# A nanobody against an Rrf2 family transcriptional regulator

The nanobody covered a surface formed by helices and a short loop near the target's N-terminus, together with part of its C-terminal stretch. The target was an Rrf2 family transcriptional regulator from Desulfovibrionales. All structures and binding effects here were model predictions, and experiments might show something different.

Target sequence: MKLSAKSRYASRILLDLALHNEGVPHRVNDISERTGITVPFIEQIIKPLKHAGMVASKRGAAGGHQLNRSAKDITLGDIVRVMEGSVELSACLSDPKLCGRTENCLTRAAWQRATDAMLRELDTITLAELAKGAPNCCQLAEDYFDRNQPL

Starting nanobody: QVQLVESGGGLVQPGGSLRLSCAASGFTFDSIELSETGWFRQAPGQGLEAVAAIFRSGSYTYYADSVKGRFTISRDNSKNTLYLQMNSLRAEDTAVYYCAARTMIESADGPPRTYWGQGTLVTVSS

The predicted pose of the binder on its target:
Amino acid sequence: MKLSAKSRYASRILLDLALHNEGVPHRVNDISERTGITVPFIEQIIKPLKHAGMVASKRGAAGGHQLNRSAKDITLGDIVRVMEGSVELSACLSDPKLCGRTENCLTRAAWQRATDAMLRELDTITLAELAKGAPNCCQLAEDYFDRNQPL
Amino acid sequence: QVQLVESGGGLVQPGGSLRLSCAASGFTFDSIELSETGWFRQAPGQGLEAVAAIFRSGSYTYYADSVKGRFTISRDNSKNTLYLQMNSLRAEDTAVYYCAARTMIESADGPPRTYWGQGTLVTVSS
């Protein structure tokens, strides 16, 4: 199982805002350059984050995006819930009709327990805690190395 | 076709300097489709290490702690070439150095691509 790319990129954008929290909105072009995500895609990701109250936006020449909550009040669990429709280890947990198609219903309680444990752990990880680590250099280096090796 | 070709490696004494070059063809380093370009290295028997990166506008750079103050990344868009100036070289800088270029993230379903060169060997030894 893996989280959707939207959750990973939303986390990257929110972390960027937290690491560069200078008391003013961030221009979308600066966010784009620092994160490596295109402007149209950033705007797409920011919509649900803004609706959930995590991001505030201002229009105009001095406009942009900024955190709308303290970074210590935003968890990875919050981000996943906003960006995903449901978070389950088995499709049976989100759609009871799928349970009627297979014997996976016999293990439904186990999958629910595992899903709940994962969400509890994600809820312990704040954006502020992530920002205190080895921020810009480690994240960029990890992203580069984890994706590709020399051909 | 997209290609990255490194050059400028070789044998150098400790304390010496080298300048690595990476020539691109099939794209330009200042293209709006690229996010960052950089240098990586792999010493014998070791994993790959990020050395330095320069972002699309040139306003942001990254350096590994082990090379800060000694190495400088730069780029010449008129020659479509990325550079790594390596000064005050040490034995631990001995490695194969790779040039890389990474694309922008445009959607949830399209992961970024990274293009790699074939590498150039740098040996620091007396």
């Amino acid at each position: 199982m893996k989280l959707s790319a939207k959750s990973r990129y939303a986390s990257r954008i929110l972390l960027d805002l937290a690491l560069h929290n200078e008391g003013v909105p961030h221009r979308v072009n600066d966010i784009s350059e620092r994160t490596g995500i295109t402007v149209p895609f950033i705007e797409q990701i920011i919509k649900p984050l803004k609706h959930a109250g995590m991001v505030a936006s201002k229009r105009g020449a001095a406009g942009g995006h900024q955190l709308n909550r303290s970074a210590k009040d935003i968890t990875l669990g919050d981000i996943v819930r906003v960006m995903e429709g449901s978070v389950e280890l088995s499709a049976c947990l989100s759609d009871p009709k799928l349970c009627g198609r297979t014997e996976n219903c016999l293990t439904r309680a186990a999958w629910q327990r595992a899903t709940d444990a994962m969400l509890r752990e994600l809820d312990t990880i704040t954006l502020a805690e992530l920002a205190k680590g080895a921020p810009n250099c480690c994240q960029l280096a990890e992203d580069y190395f984890d994706r590709n090796q020399p051909l | 076709q997209v290609q990255l070709v490194e050059s400028g490696g070789g044998l150098v004494q400790p304390g010496g300097s080298l300048r690595l070059s990476c020539a691109a063809s099939g794209f330009t380093f200042d293209s709006i489709e690229l996010s960052e370009t950089g240098w990586f290295r792999q010493a014998p028997g070791q994993g790959l290490e990020a050395v330095a990166a320069i972002f699309r506008s040139g306003s942001y750079t990254y350096y590994a702690d082990s090379v800060k103050g000694r190495f400088t990344i730069s780029r010449d868009n008129s020659k479509n070439t990325l550079y790594l100036q390596m000064n005050s070289l040490r034995a631990e800088d001995t490695a194969v150095y790779y040039c890389a270029a990474r694309t922008m993230i445009e959607s949830a379903d399209g992961p970024p691509r990274t293009y790699w060169g074939q590498g150039t060997l740098v040996t620091v030894s007396s």

Numbering ran sequentially along each chain, without an antibody scheme. Initially, CDR3 lay along the target's Gly36–Thr38 loop, CDR2 met target Glu33 and Arg34, and framework residues rested against target Tyr144, Gln149 and Pro150. Each round edited the incumbent, meaning the best design so far.

## The CDR2 and CDR3 contact patches

Round 1 combined Ser57Gly in CDR2 with Met104Ile and Glu106Tyr in CDR3. The prediction was that this variant probably bound far less strongly, and the starting design stayed. Binder Ser57 had hydrogen-bonded to target Glu33, Met104 had lain across the target's Gly36–Thr38 loop, and Glu106 had touched target Thr38. The variant could not be placed reliably, so its contacts were unknown, and no single edit could be blamed.

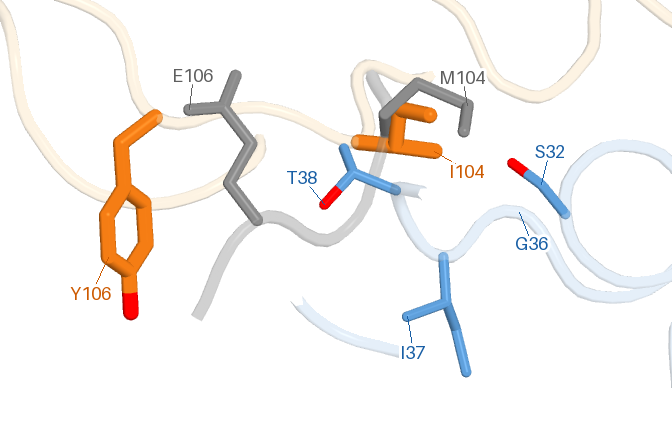
Met104Ile and Glu106Tyr are overlaid on the earlier pose, with old side chains gray, new ones orange, and target Ser32, Gly36, Ile37 and Thr38 blue. Here and below, any dashes link polar atoms that lie close in one sampled model; the text follows the consensus of the predictions, so the two can differ.

Round 2 paired Ser59Arg in CDR2 with Pro112Gly in CDR3. By the model's reckoning, this was a stronger binder, and it became the incumbent. Where Ser59 had only grazed target Glu33, the longer, positive arginine formed a salt bridge with target Asp30. Pro112 had brushed target Tyr9 and Arg147, whereas glycine made no lasting contact, and binder Ala108 eased away from target Lys6. The salt bridge was a plausible source of the gain, although neither edit was tested alone.

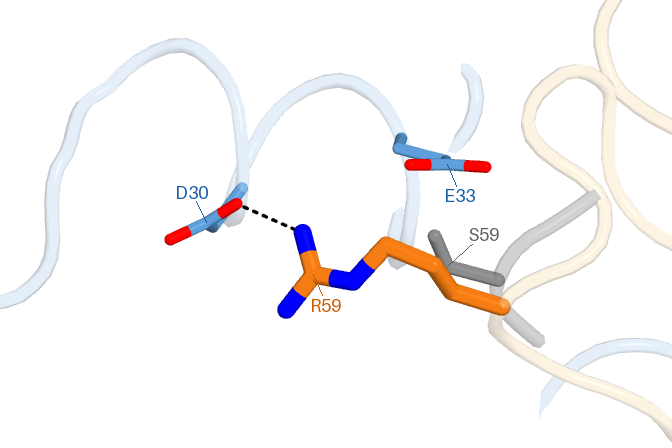
Ser59Arg is shown with target Asp30 and Glu33.

Round 3 made Leu34Ile in CDR1 and Ile105Pro and Ala108Pro in CDR3. Predicted binding trailed the incumbent's by a wide margin, and the edits were dropped. Binder Leu34 and Ala108 had made little or no contact, but Ile105 had nestled against target Tyr9, Ile37 and Phe41 while its backbone paired with target Gly36 and Thr38. Proline lacks an amide hydrogen and could have disrupted that pairing. With no dependable pose and several edits at once, this remained an inference.

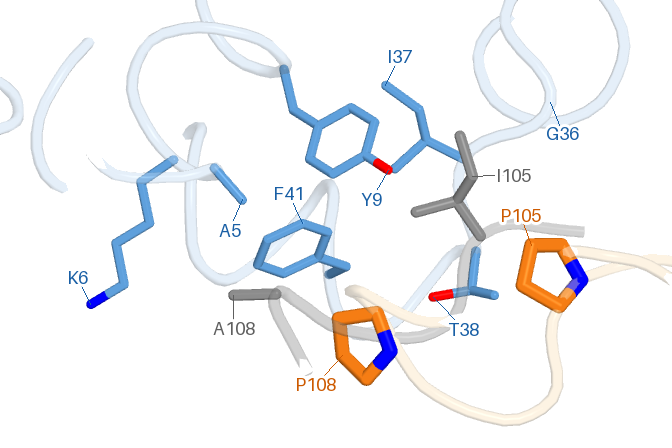
Ile105Pro and Ala108Pro appear with target Lys6, Tyr9, Gly36, Ile37, Thr38 and Phe41.

## CDR1 and the target's C-terminal aromatics

Round 4 made Glu36Ala in CDR1. The computed binding outlook was likely positive, and the edit was carried forward. In the incumbent, the glutamate had only skimmed target Tyr144, whereas alanine sat against target Phe145. A small nonpolar group probably suited these rings better than a carboxylate, which is costly to shield from water. Elsewhere, binder Tyr60 gained a hydrogen bond to target Arg34, and binder Tyr62 lost its packing with target Cys138.

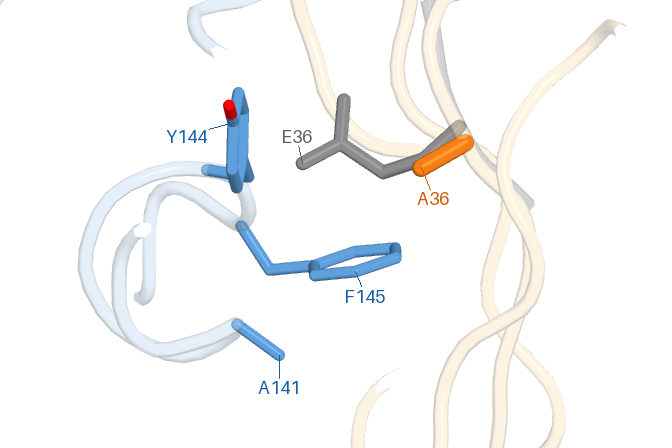
Glu36Ala is shown beside target Ala141, Tyr144 and Phe145.

## CDR3 and the target's N-terminal helix

Round 5 made Ile105Asp in CDR3. Modelled affinity stayed about level, and the incumbent kept isoleucine. Aspartate gave up the packing against target Ile37 and Phe41, but stayed against target Tyr9, hydrogen-bonded to it and formed a salt bridge with target Arg12. The backbone bonds to target Gly36 and Thr38 survived. The polar contacts apparently made up for the lost hydrophobic ones.

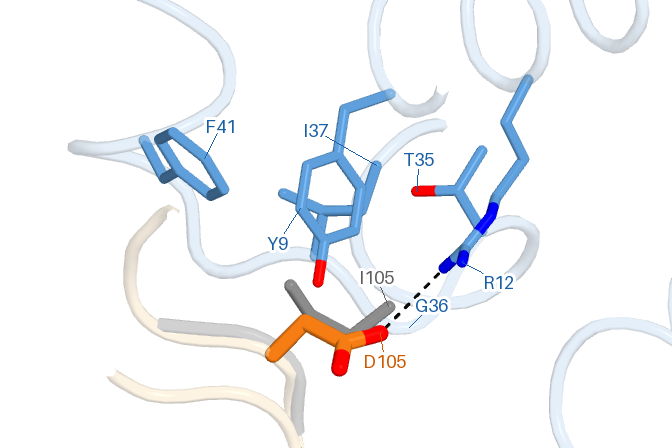
Ile105Asp appears among target Tyr9, Arg12, Gly36, Ile37 and Phe41.

Round 6 made Pro111Tyr in CDR3. This variant probably bound less strongly, according to the prediction, and was set aside. Proline had lightly touched target Tyr9, while tyrosine leaned on target Arg8, and binder Ala108 gained packing with target Phe41. These added contacts did not explain the decline. The rigid proline may have helped to hold the loop in shape.

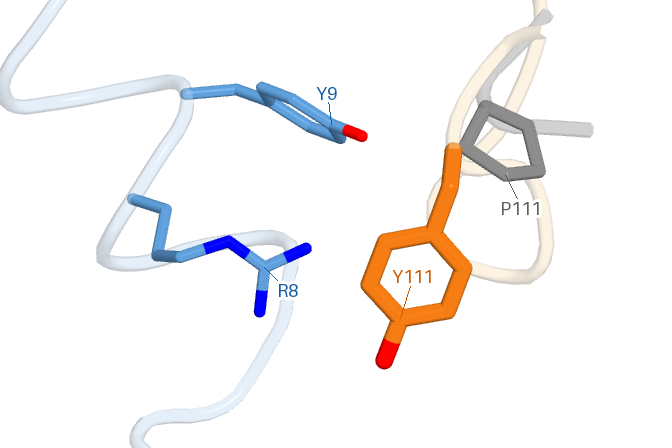
Pro111Tyr is shown with target Arg8 and Tyr9.

## The base of CDR3

Round 7 made Arg102Met. The model rated it a weaker binder than the incumbent, so arginine stayed. Arg102 had hydrogen-bonded to the backbone of target Tyr144 and lain against target Phe145. Methionine packed against Tyr144 without that bond, and the nanobody shifted on the target. This suggested that arginine's polar tip helped to position the binder in a way that a nonpolar chain could not.

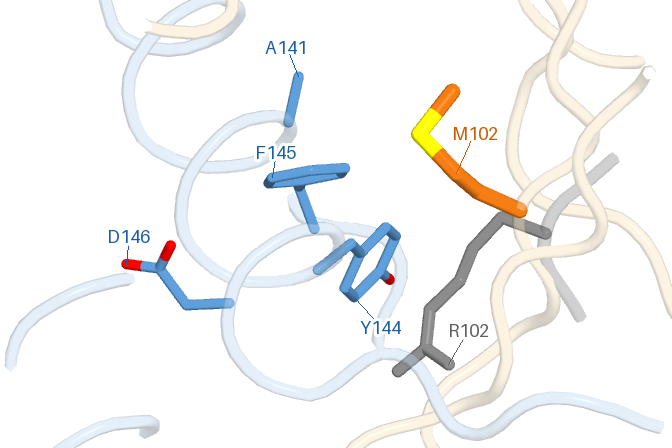
Arg102Met appears with target Ala141, Tyr144, Phe145 and Asp146.

Round 8 made Ala101Trp. Computed binding fell short of the incumbent's, and alanine was retained. Both side chains made only glancing contact with target Phe145, although binder Tyr62 regained its packing with target Cys138. The contacts offered no clear cause, but the bulky ring may have been hard to accommodate at the base of the loop.

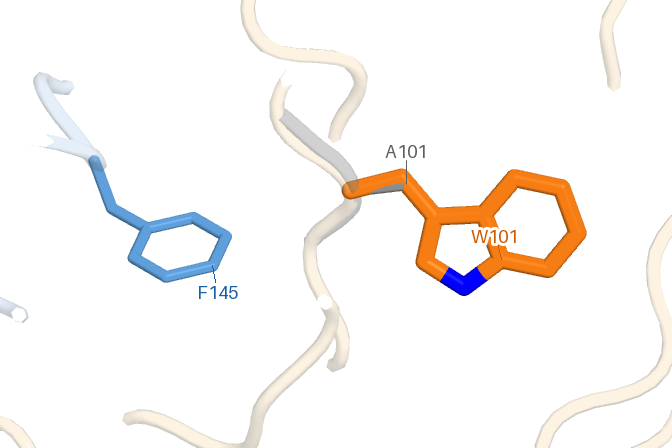
Ala101Trp is shown near target Phe145.

## The interface rim and the target's short loop

Round 9 combined Glu33Lys in the binder's CDR1 with Ala108Glu and Gly110Tyr in CDR3. The predicted effect on binding was likely positive, and all three edits entered the incumbent. Binder positions 33 and 110 had no persistent target contact before or after. Ala108 had brushed target Ala5 and Phe41, whereas glutamate settled against target Ala5 and Lys6. Binder Arg102 also gained a salt bridge with target Asp146. An acidic side chain near Lys6 may have helped, but its share of the gain was not isolated.

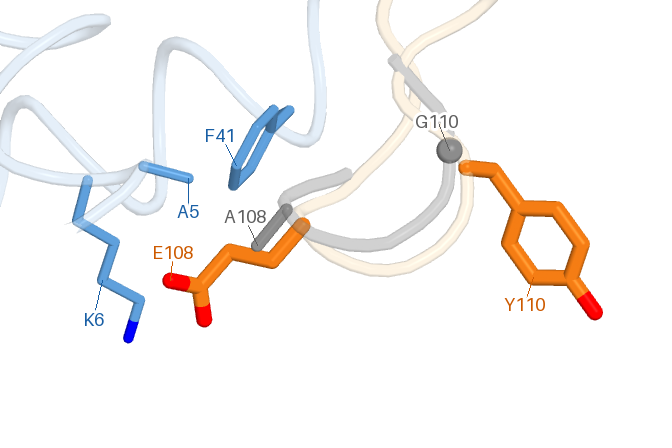
Ala108Glu and Gly110Tyr appear with target Ala5, Lys6 and Phe41.

Round 10 paired Met104Arg and Glu106Leu in CDR3. Expected affinity fell relative to the incumbent, and neither was kept. Methionine had spanned target Gly36, Ile37 and Thr38, while arginine packed only against Thr38. Leucine met that threonine, as glutamate had. Binder Ile105 gained a backbone hydrogen bond to target Thr38, but binder Phe55 parted from target Tyr144. Poorer coverage of the target loop was one possible cause.

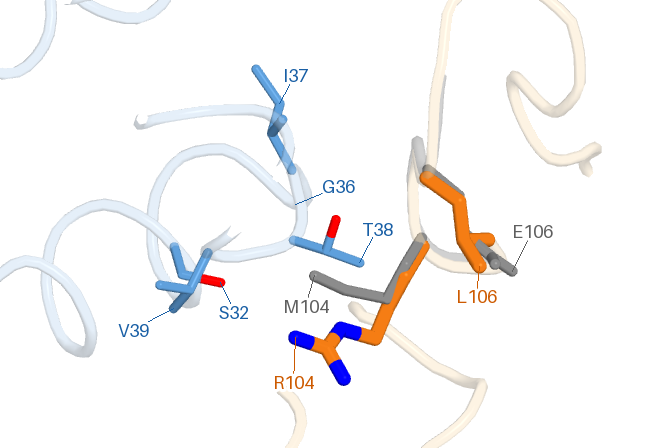
Met104Arg and Glu106Leu are shown along target Gly36, Ile37, Thr38 and Val39.

## CDR2 and CDR1 around target Glu33 and Tyr144

Round 11 made Phe55Thr, Gly58Glu and Thr61Ile in CDR2. As modelled, the variant probably bound about as strongly as the incumbent, which stayed. Phe55 had bridged target Glu33, Arg34, Ala141 and Tyr144, whereas threonine engaged only Glu33, adding a hydrogen bond. Binder position 58 still just grazed that glutamate, and position 61 lost a faint contact with target Cys138. Gains elsewhere, such as binder Phe40 against target Ala141, may have offset losses such as binder Leu48 against target Pro150.

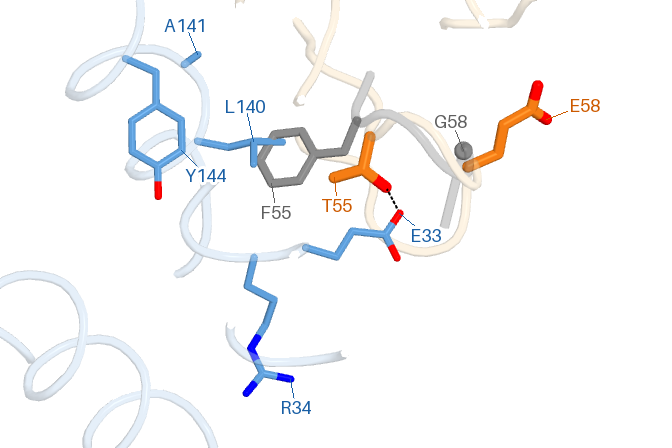
Phe55Thr and Gly58Glu appear with target Glu33, Arg34, Ala141 and Tyr144.

Round 12 made Ser35Ala in CDR1. By the model's reckoning, it was about as good a binder as the incumbent, and it was not adopted. Serine had skimmed target Gly36 and Tyr144, and alanine rested more firmly on Tyr144. That small nonpolar contact seemed to add little.

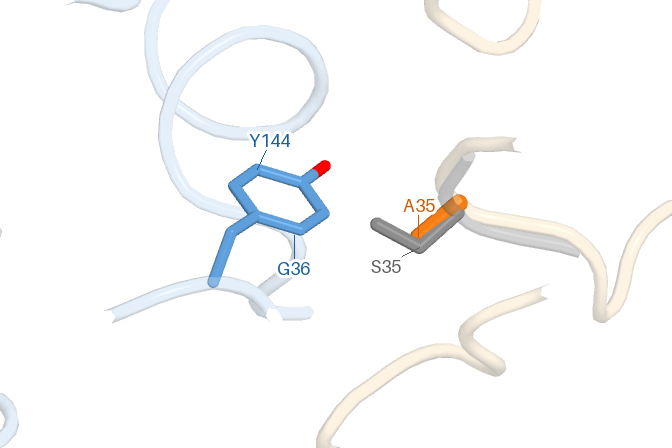
Ser35Ala is shown with target Gly36 and Tyr144.

Round 13 made Ser57Thr in CDR2. Predicted binding resembled the incumbent's, so serine stayed. Threonine, which also carries a hydroxyl, preserved the hydrogen bonding to target Glu33 and added packing there. Binder Phe55 picked up target Gln139, while binder Ala50 lost target Glu142. The conserved bonding was a likely reason that the swap was tolerated.

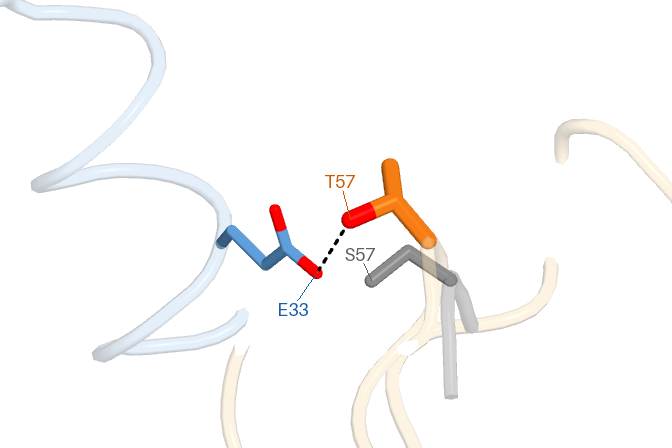
Ser57Thr appears beside target Glu33.

Round 14 made Phe55Ser in CDR2. Computed affinity stayed roughly level, and the incumbent was unchanged. Like threonine, serine exchanged the ring's broad packing for a hydrogen bond and local contact with target Glu33. Binder Ser35 gained packing with target Gly36, while binder Ala50 lost target Glu142 and binder Arg102 lost its salt bridge to target Asp146. Both the ring and that bridge therefore appeared replaceable.

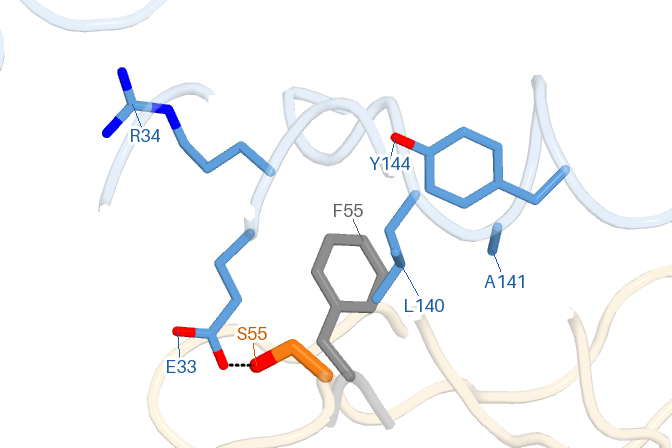
Phe55Ser is shown with target Glu33, Arg34, Ala141 and Tyr144.

## CDR3 along target Gly36–Thr38

Round 15 combined Met104Ala, Glu106Lys and Thr114Val in CDR3. The model indicated that this variant probably bound less strongly, and it was dropped. Alanine scarcely reached the target loop that methionine had covered, lysine kept the contact with target Thr38, and valine lost threonine's light touch on target Tyr144–Asp146. The pose moved, with CDR1 gaining contacts and CDR2 losing some. As in round 10, reduced packing at binder position 104 was a plausible but unisolated cause.

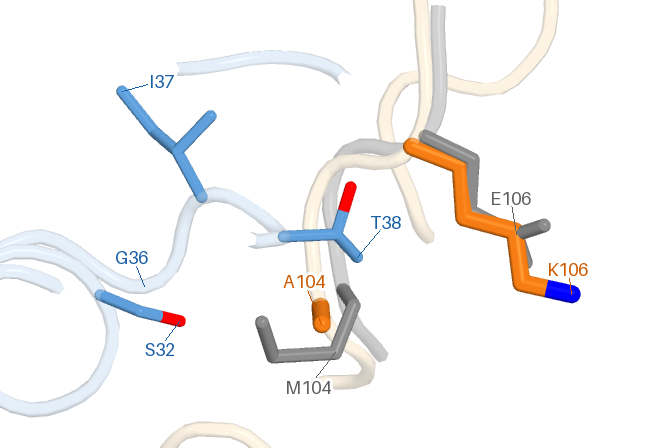
Met104Ala and Glu106Lys appear with target Ser32, Gly36, Ile37 and Thr38.

## The whole interface

The best design was the incumbent from round 9, carrying Glu33Lys, Glu36Ala, Ser59Arg, Ala108Glu, Gly110Tyr and Pro112Gly. Its interface was modelled with confidence, and its predicted binding was far better than the starting design's.

Final nanobody: QVQLVESGGGLVQPGGSLRLSCAASGFTFDSIKLSATGWFRQAPGQGLEAVAAIFRSGRYTYYADSVKGRFTISRDNSKNTLYLQMNSLRAEDTAVYYCAARTMIESEDYPGRTYWGQGTLVTVSS

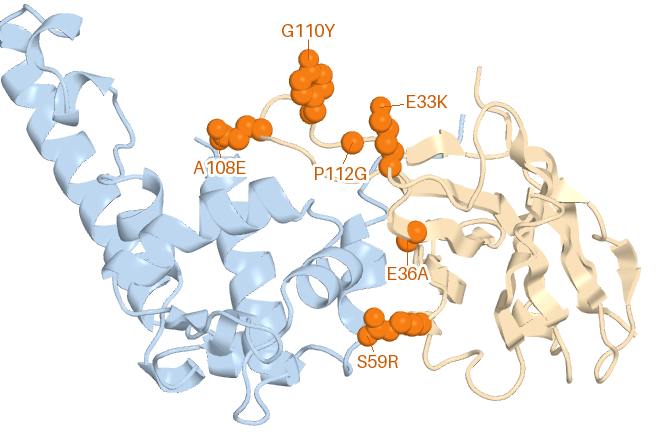
The whole complex is shown with the target pale blue, the binder pale orange and the side chains that differ from the start as orange spheres.

The predictions favored a CDR3 whose backbone at position 105 paired with target Gly36 and Thr38, with either isoleucine or aspartate as the side chain. They favored keeping Met104 and Glu106 alongside it, though these were only changed together. Against target Tyr144 and Phe145, they preferred a small nonpolar residue at binder position 36 and a hydrogen-bonding arginine at 102, while framework Leu48, Tyr98 and Trp116 covered target Pro150.

In CDR2, serine or threonine at 57 suited target Glu33, and position 55 accepted phenylalanine or a small hydroxyl side chain. Binder Arg59 near target Asp30 and binder Glu108 near target Lys6 each arrived in a favorable combination, suggesting a benefit from complementary charges at the rim. The predictions disfavored tryptophan at binder position 101, methionine at 102 and tyrosine at 111. They most strongly disfavored the combination that put prolines at 105 and 108 and the one that changed 57, 104 and 106 together.